User: The target is a DUF2849 domain-containing protein from Rhodospirillales, possibly just one domain of it.

Target sequence: MSLQVVTANRLGDGLVVFLTAEGGWSEDINQSRVADGKEAGDALLAEASAPELDTVIVGPYLIEVEQQDGGLVPTKYREVLRTKGPSVRQDLGYQAG

Starting minibinder: SMEKEIEKLLKELDEIEKENAEIGAKKVANSIFSFKQLVKEEMEEAKEKGLDRMEDIKEEVKDRVKIFKEMVRKLKKLMQ

Predicted structure:
Amino acid sequence: MSLQVVTANRLGDGLVVFLTAEGGWSEDINQSRVADGKEAGDALLAEASAPELDTVIVGPYLIEVEQQDGGLVPTKYREVLRTKGPSVRQDLGYQAG
Amino acid sequence: SMEKEIEKLLKELDEIEKENAEIGAKKVANSIFSFKQLVKEEMEEAKEKGLDRMEDIKEEVKDRVKIFKEMVRKLKKLMQ
Repeated sequence: MSLQVVTANRLGDGLVVFLTAEGGWSEDINQSRVADGKEAGDALLAEASAPELDTVIVGPYLIEVEQQDGGLVPTKYREVLRTKGPSVRQDLGYQAG
Repeated sequence: SMEKEIEKLLKELDEIEKENAEIGAKKVANSIFSFKQLVKEEMEEAKEKGLDRMEDIKEEVKDRVKIFKEMVRKLKKLMQ
């Protein structure tokens, strides 16, 4: 059983983001649209690769996740690193230093 | 060494961060800065705990360099 989500970097702020069920992008992996299996995953990635998104995100790709207590966790350390990236909330700008 | 390779990549990120700041893309520059700090923290933890993570860190940094370079290119076009 292989659960997958789409991740990318948002063009406007460079943050790691995840494709949501509503078709938007969120910094919170727990808001991700989850694909179960290869066919669903391929379709989700194709949606994220649409030319209309060329000015929204960069580098969309699938990562494998597991459902755990309270959220989705990538199965490989390298992808866990993506979720650890300090999320600089852009609302106020002050905490980026 | 793997650490030297990562340090070289961090220097590339310094240049990309500066380039983004120069074109007014402050949010992207801030994200690059934050990512560099994360990389340094992950390297230090791996050394302290004897964790075999340096190759994964290097590969992630390589991909971020590619992504951030592409972002600069796209942002420059959008600003013209």

The structures, and every verdict on whether binding rises, falls or holds, come from computation rather than measurement.

What does the substitution L78I do in the binder's third helix?

Expert: It is predicted to be harmless, with no real gain. Binder L78 only grazes target L11 and T55, and isoleucine grazes L11 alone. Such a peripheral position probably has little to gain from reshaping a hydrophobic side chain.

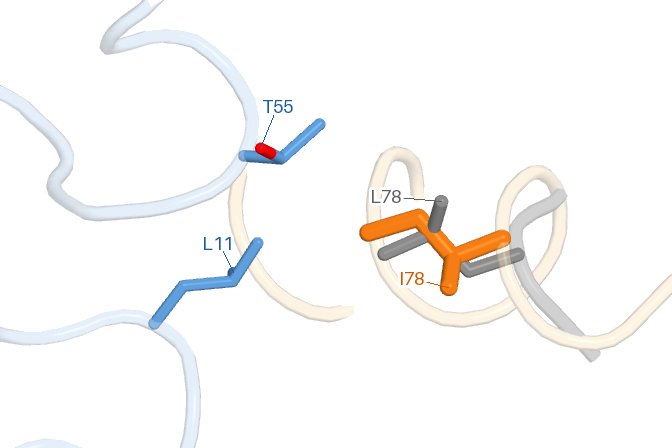
L78I beside target L11 and T55, with the old side chain gray, the new one orange and target residues blue. The close-ups each come from a single predicted structure, whose polar contacts are dashed; the description keeps to bonds found in a majority of the models.

User: And S34N, in the second helix?

Expert: Computed binding stays about level. The serine brushes target P86, while asparagine brushes S87 and G93 instead. Neither small polar residue engages firmly, and the starting design remains the running best.

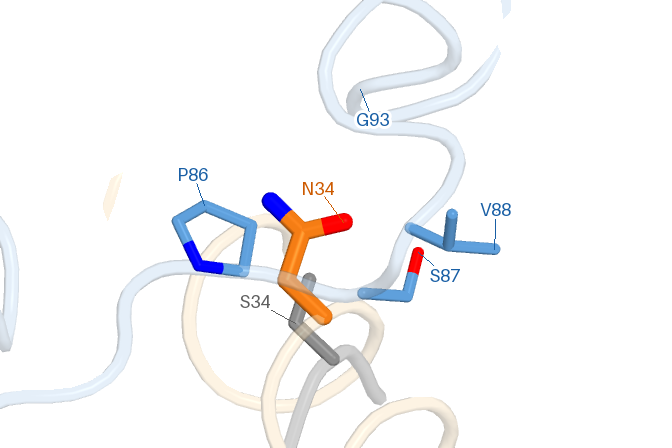
S34N with target P86, S87, V88 and G93.

User: What about M71L, in the third helix?

Expert: Predicted affinity is essentially unchanged, so it is not kept. Binder M71 lies against target L11, G14 and V58. Leucine gives up G14 but still covers the hydrophobic pair L11 and V58, which appears to be enough.

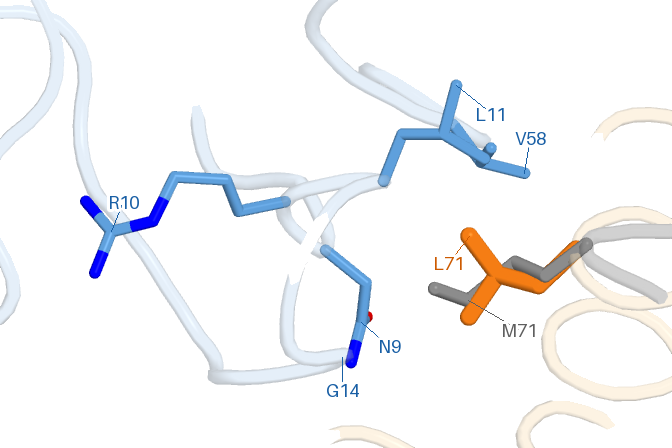
M71L with target L11, G14 and V58.

User: And M71I?

Expert: This candidate is a better predicted binder and becomes the running best. Isoleucine meets target L11 and V58 just as leucine does, so the contacts alone do not explain the difference. Its branch close to the backbone may fit this hydrophobic patch more snugly.

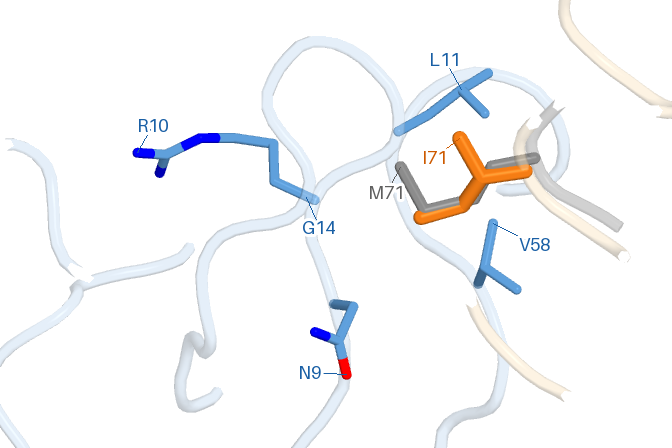
M71I with target L11, G14 and V58.

User: What if I71E is combined with K74E, along the same helix?

Expert: Computed binding goes down. Binder E71 hydrogen-bonds to the backbone of target G12 and G14 but leaves V58. Binder E74 still touches target L11, yet loses the lysine's salt bridge and backbone hydrogen bond to D54. A charge on a hydrophobic patch and an acid near an acid could both be costly; this pair cannot separate them.

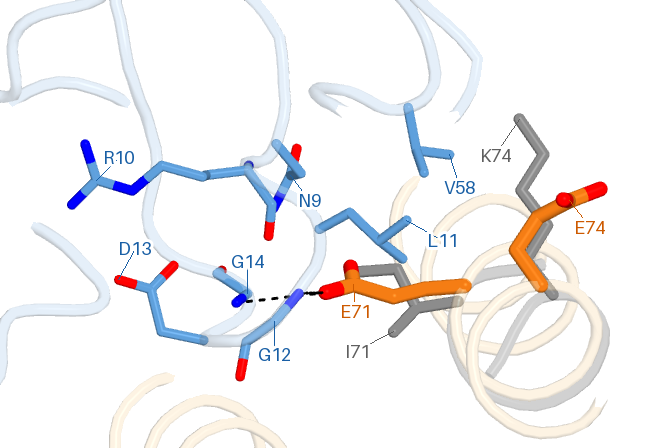
I71E and K74E with target L11, G12, G14 and V58.

User: How about E7L, in the first helix, with I71M?

Expert: The pair is disfavored by the calculation. Position 7 stays off the target with either residue. The restored methionine regains target G14, while binder F35 loses target P86 and binder E59 loses target R78. The result agrees with the earlier preference for I71, though E7L may contribute.

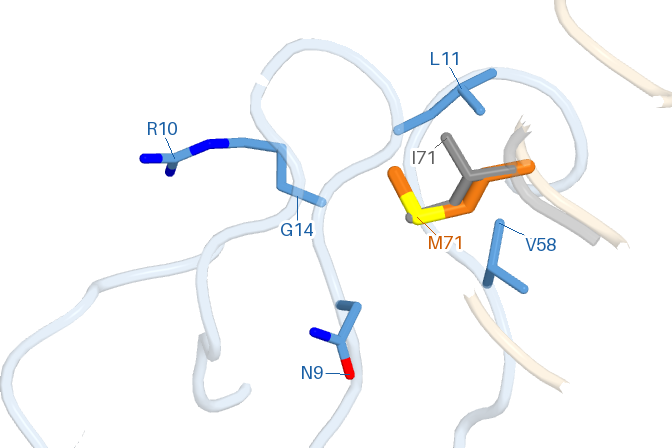
I71M with target L11, G14 and V58.

User: What do S31T, in the second helix, and E60L, in the third, do together?

Expert: Predicted affinity increases, and both enter the running best. Threonine preserves the serine's hydrogen bond to the target D13 backbone and its contact with G14, while trading P86 for L15. Binder E60 has a salt bridge to target R78 but also sits near the like-charged E79. Leucine removes both interactions and rests against target R78, L81 and R82, whose long arginine stems offer nonpolar surface. Either substitution could supply the gain, which comes despite binder D63 losing its salt bridge to R78.

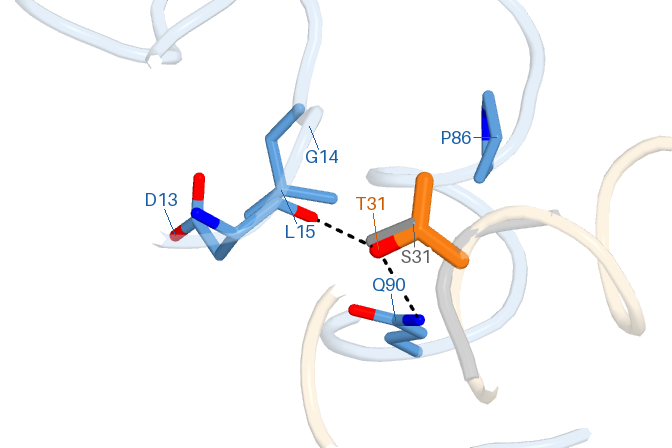
S31T with target D13, G14, L15 and P86.

User: And E41H, in the second helix, with F68I, in the third?

Expert: The calculation is about indifferent, and the running best stands. Position 41 makes no lasting contact either way. Binder F68 only skims target G14, and isoleucine loses that touch, so there seems to be little at stake.

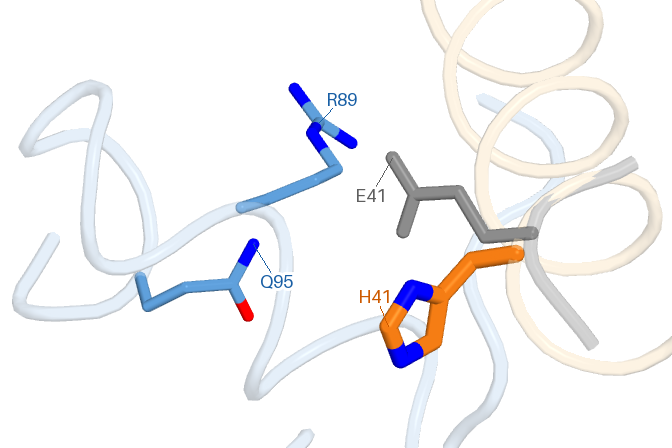
E41H with target R89 and Q95.

User: What does I71L do in this background?

Expert: It makes a poorer predicted binder. Both isomers contact target L11 and V58, while elsewhere binder K74 gains V58 and binder E42 loses its nonpolar contact with target Y77. This lone substitution supports the inference that shape matters at 71, beyond hydrophobicity.

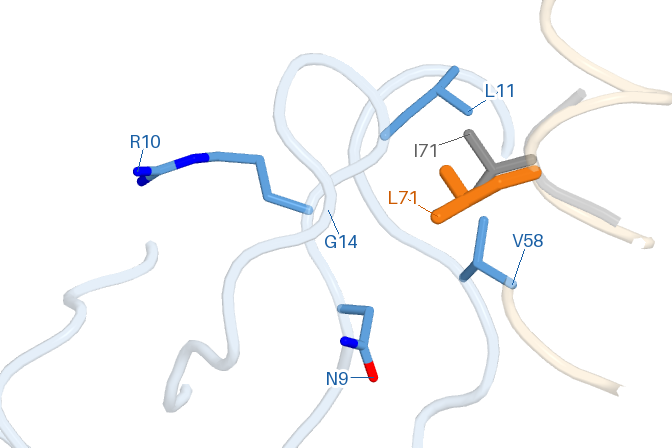
I71L with target L11 and V58.

User: How about E42R, in the second helix, with I57L, in the third?

Expert: Together they are predicted to be harmful. Binder E42 hydrogen-bonds to target Y77, lies against Y77 and L81, and forms a salt bridge with K84. Arginine keeps only a faint touch on L81 and brings positive charge toward that lysine. Position 57 loses its light contact with Y77 and L81, and binder L38 also leaves L81. Losing the glutamate's interactions is a plausible cause, though it is not isolated.

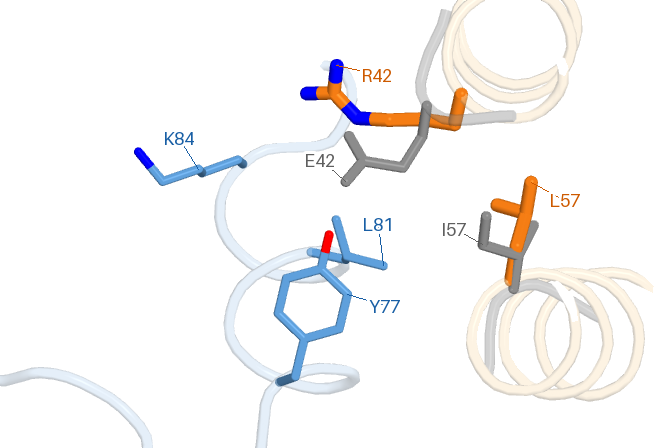
E42R and I57L with target Y77, L81 and K84.

User: And E42D with E70A, in the third helix?

Expert: Predicted affinity decreases. Aspartate retains the negative charge but loses target Y77 and K84, apparently because it is too short. Alanine scarcely reaches target V58, which binder E70 rests against. Reach may therefore matter as much as charge at 42, but the trimming at 70 could share the blame.

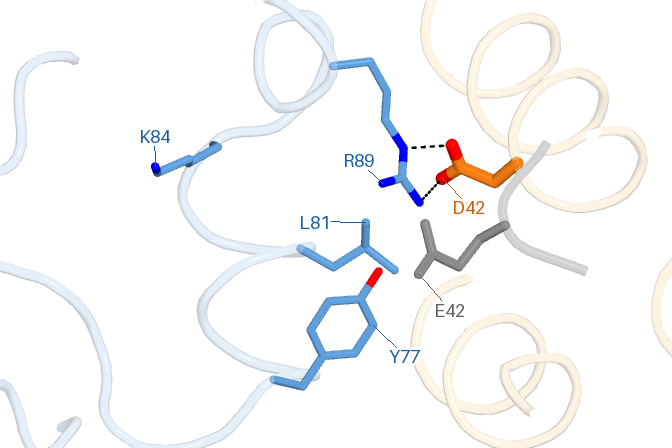
E42D with target Y77, L81 and K84.

User: What happens with K74Y?

Expert: Computed binding goes down sharply. Tyrosine lies against target L11 and T55, but the salt bridge and backbone hydrogen bond to D54 vanish. Binder L75 also loses target L11, among other shifts. With no second substitution involved, this suggests that aromatic bulk cannot replace the lysine's charge pairing, as the K74E candidate also hinted for an acid.

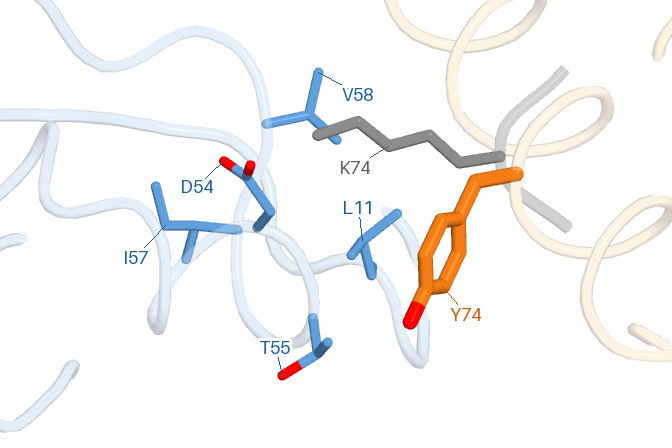
K74Y with target L11, D54 and T55.

User: What about L38F, in the second helix, with R64S, in the third?

Expert: This candidate is favored by the calculation and becomes the running best. Binder L38 contacts target L81 and G85, and the larger phenylalanine reaches K84 too. Binder R64 sits close to target R82, whereas serine stays clear of the target. Broader coverage, relief of repulsion or both may account for the gain, even though binder E42 loses target Y77 and binder L60 loses target R78.

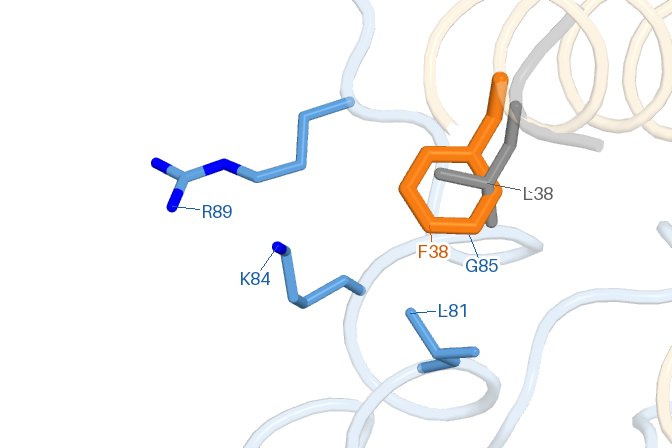
L38F with target L81, K84 and G85.

User: And L60M with F68L?

Expert: The result is a poorer predicted binder. Methionine touches target L81 and R82 just as leucine does. Binder F68 now sits against target G14, a contact L68 lacks. That loss or methionine's greater flexibility might matter, but the contacts do not settle it, especially as the earlier candidate containing F68I was about neutral.

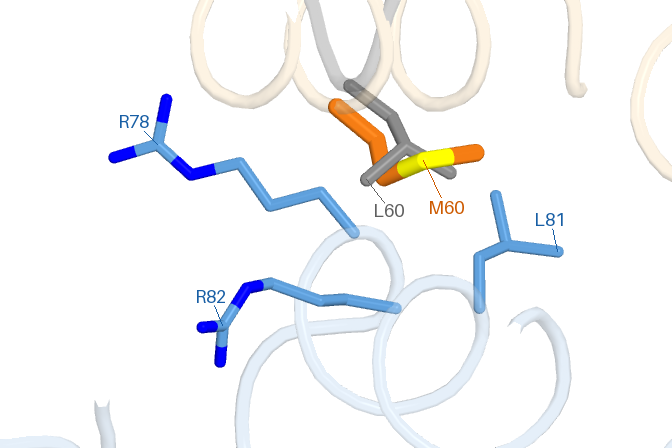
L60M with target R78, L81 and R82.

User: What do F33R, in the second helix, and L60E do?

Expert: They are disfavored by the calculation. Position 33 has no stable target contact before or after. Binder E60 keeps target L81 and R82 and adds salt bridges to R78 and R82, so the contacts offer no obvious cause. Stripping water from a glutamate may cost more than those bridges repay, consistent with the earlier gain involving E60L. F33R could also disturb the binder itself.

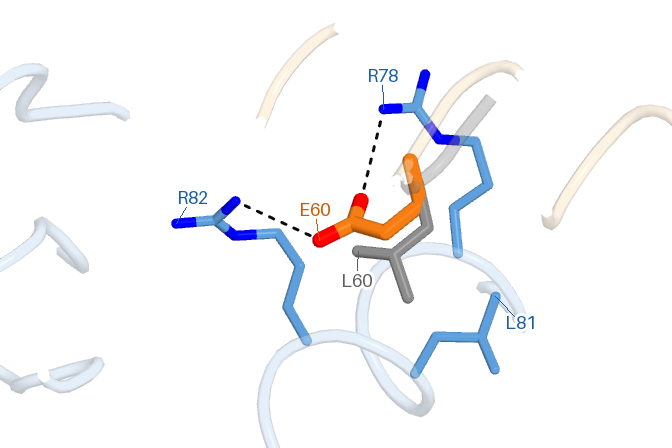
L60E with target R78, L81 and R82.

User: How does T31I fare with I67S, in the third helix?

Expert: The combination is predicted to be harmful. Without a hydroxyl, binder I31 loses the hydrogen bond to the target D13 backbone; it also leaves G14, touching L15 and P86. Binder I67 rests against target N9, while serine only brushes N9 and V58. Either the missing hydrogen bond or the smaller side chain could be responsible.

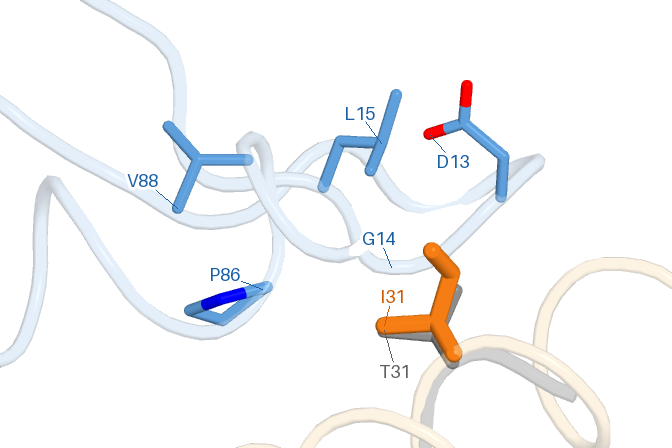
T31I with target D13, G14, L15 and P86.

User: Which design comes out best overall?

Expert: The one carrying S31T, L38F, E60L, R64S and M71I. It is a far better predicted binder than the start, and its interface is modelled with confidence.

Final sequence: SMEKEIEKLLKELDEIEKENAEIGAKKVANTIFSFKQFVKEEMEEAKEKGLDRMEDIKELVKDSVKIFKEIVRKLKKLMQ

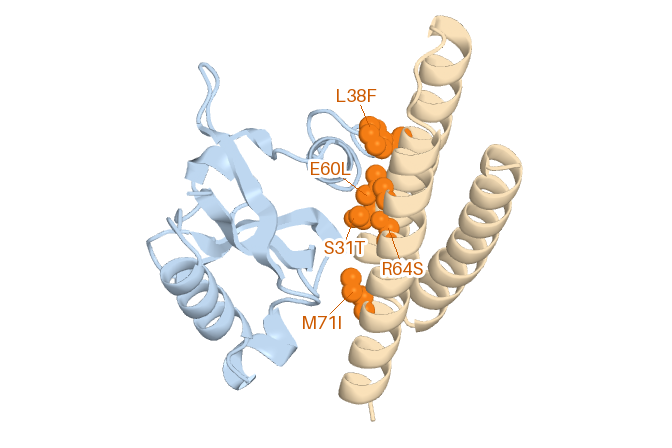
The final complex, with the target pale blue, the binder pale orange and the side chains that differ from the start as orange spheres.

User: What does this target want from a binder?

Expert: The predictions favor a binder whose second and third helices cover two regions. Around target L11, V58 and D54, the evidence from single substitutions is clearest: isoleucine at binder 71 rather than leucine or methionine, and lysine at 74 to pair with D54. Nearby, the favored design has threonine at 31, whose hydroxyl can bond to the target D13 backbone, and isoleucine at 67 against target N9.

Around target L81, the predictions favor phenylalanine at binder 38, leucine at 60, a glutamate at 42 long enough to reach target K84, and a small neutral residue at 64. These preferences, like those at 31 and 67, come from paired substitutions and are less certain.

The predictions argue against tyrosine at 74 most strongly, and more tentatively against acids at 60, 71 and 74, positive charge facing target R82 or K84, and shortening 42. Binder positions 34, 41 and 78 appear tolerant of the substitutions tried.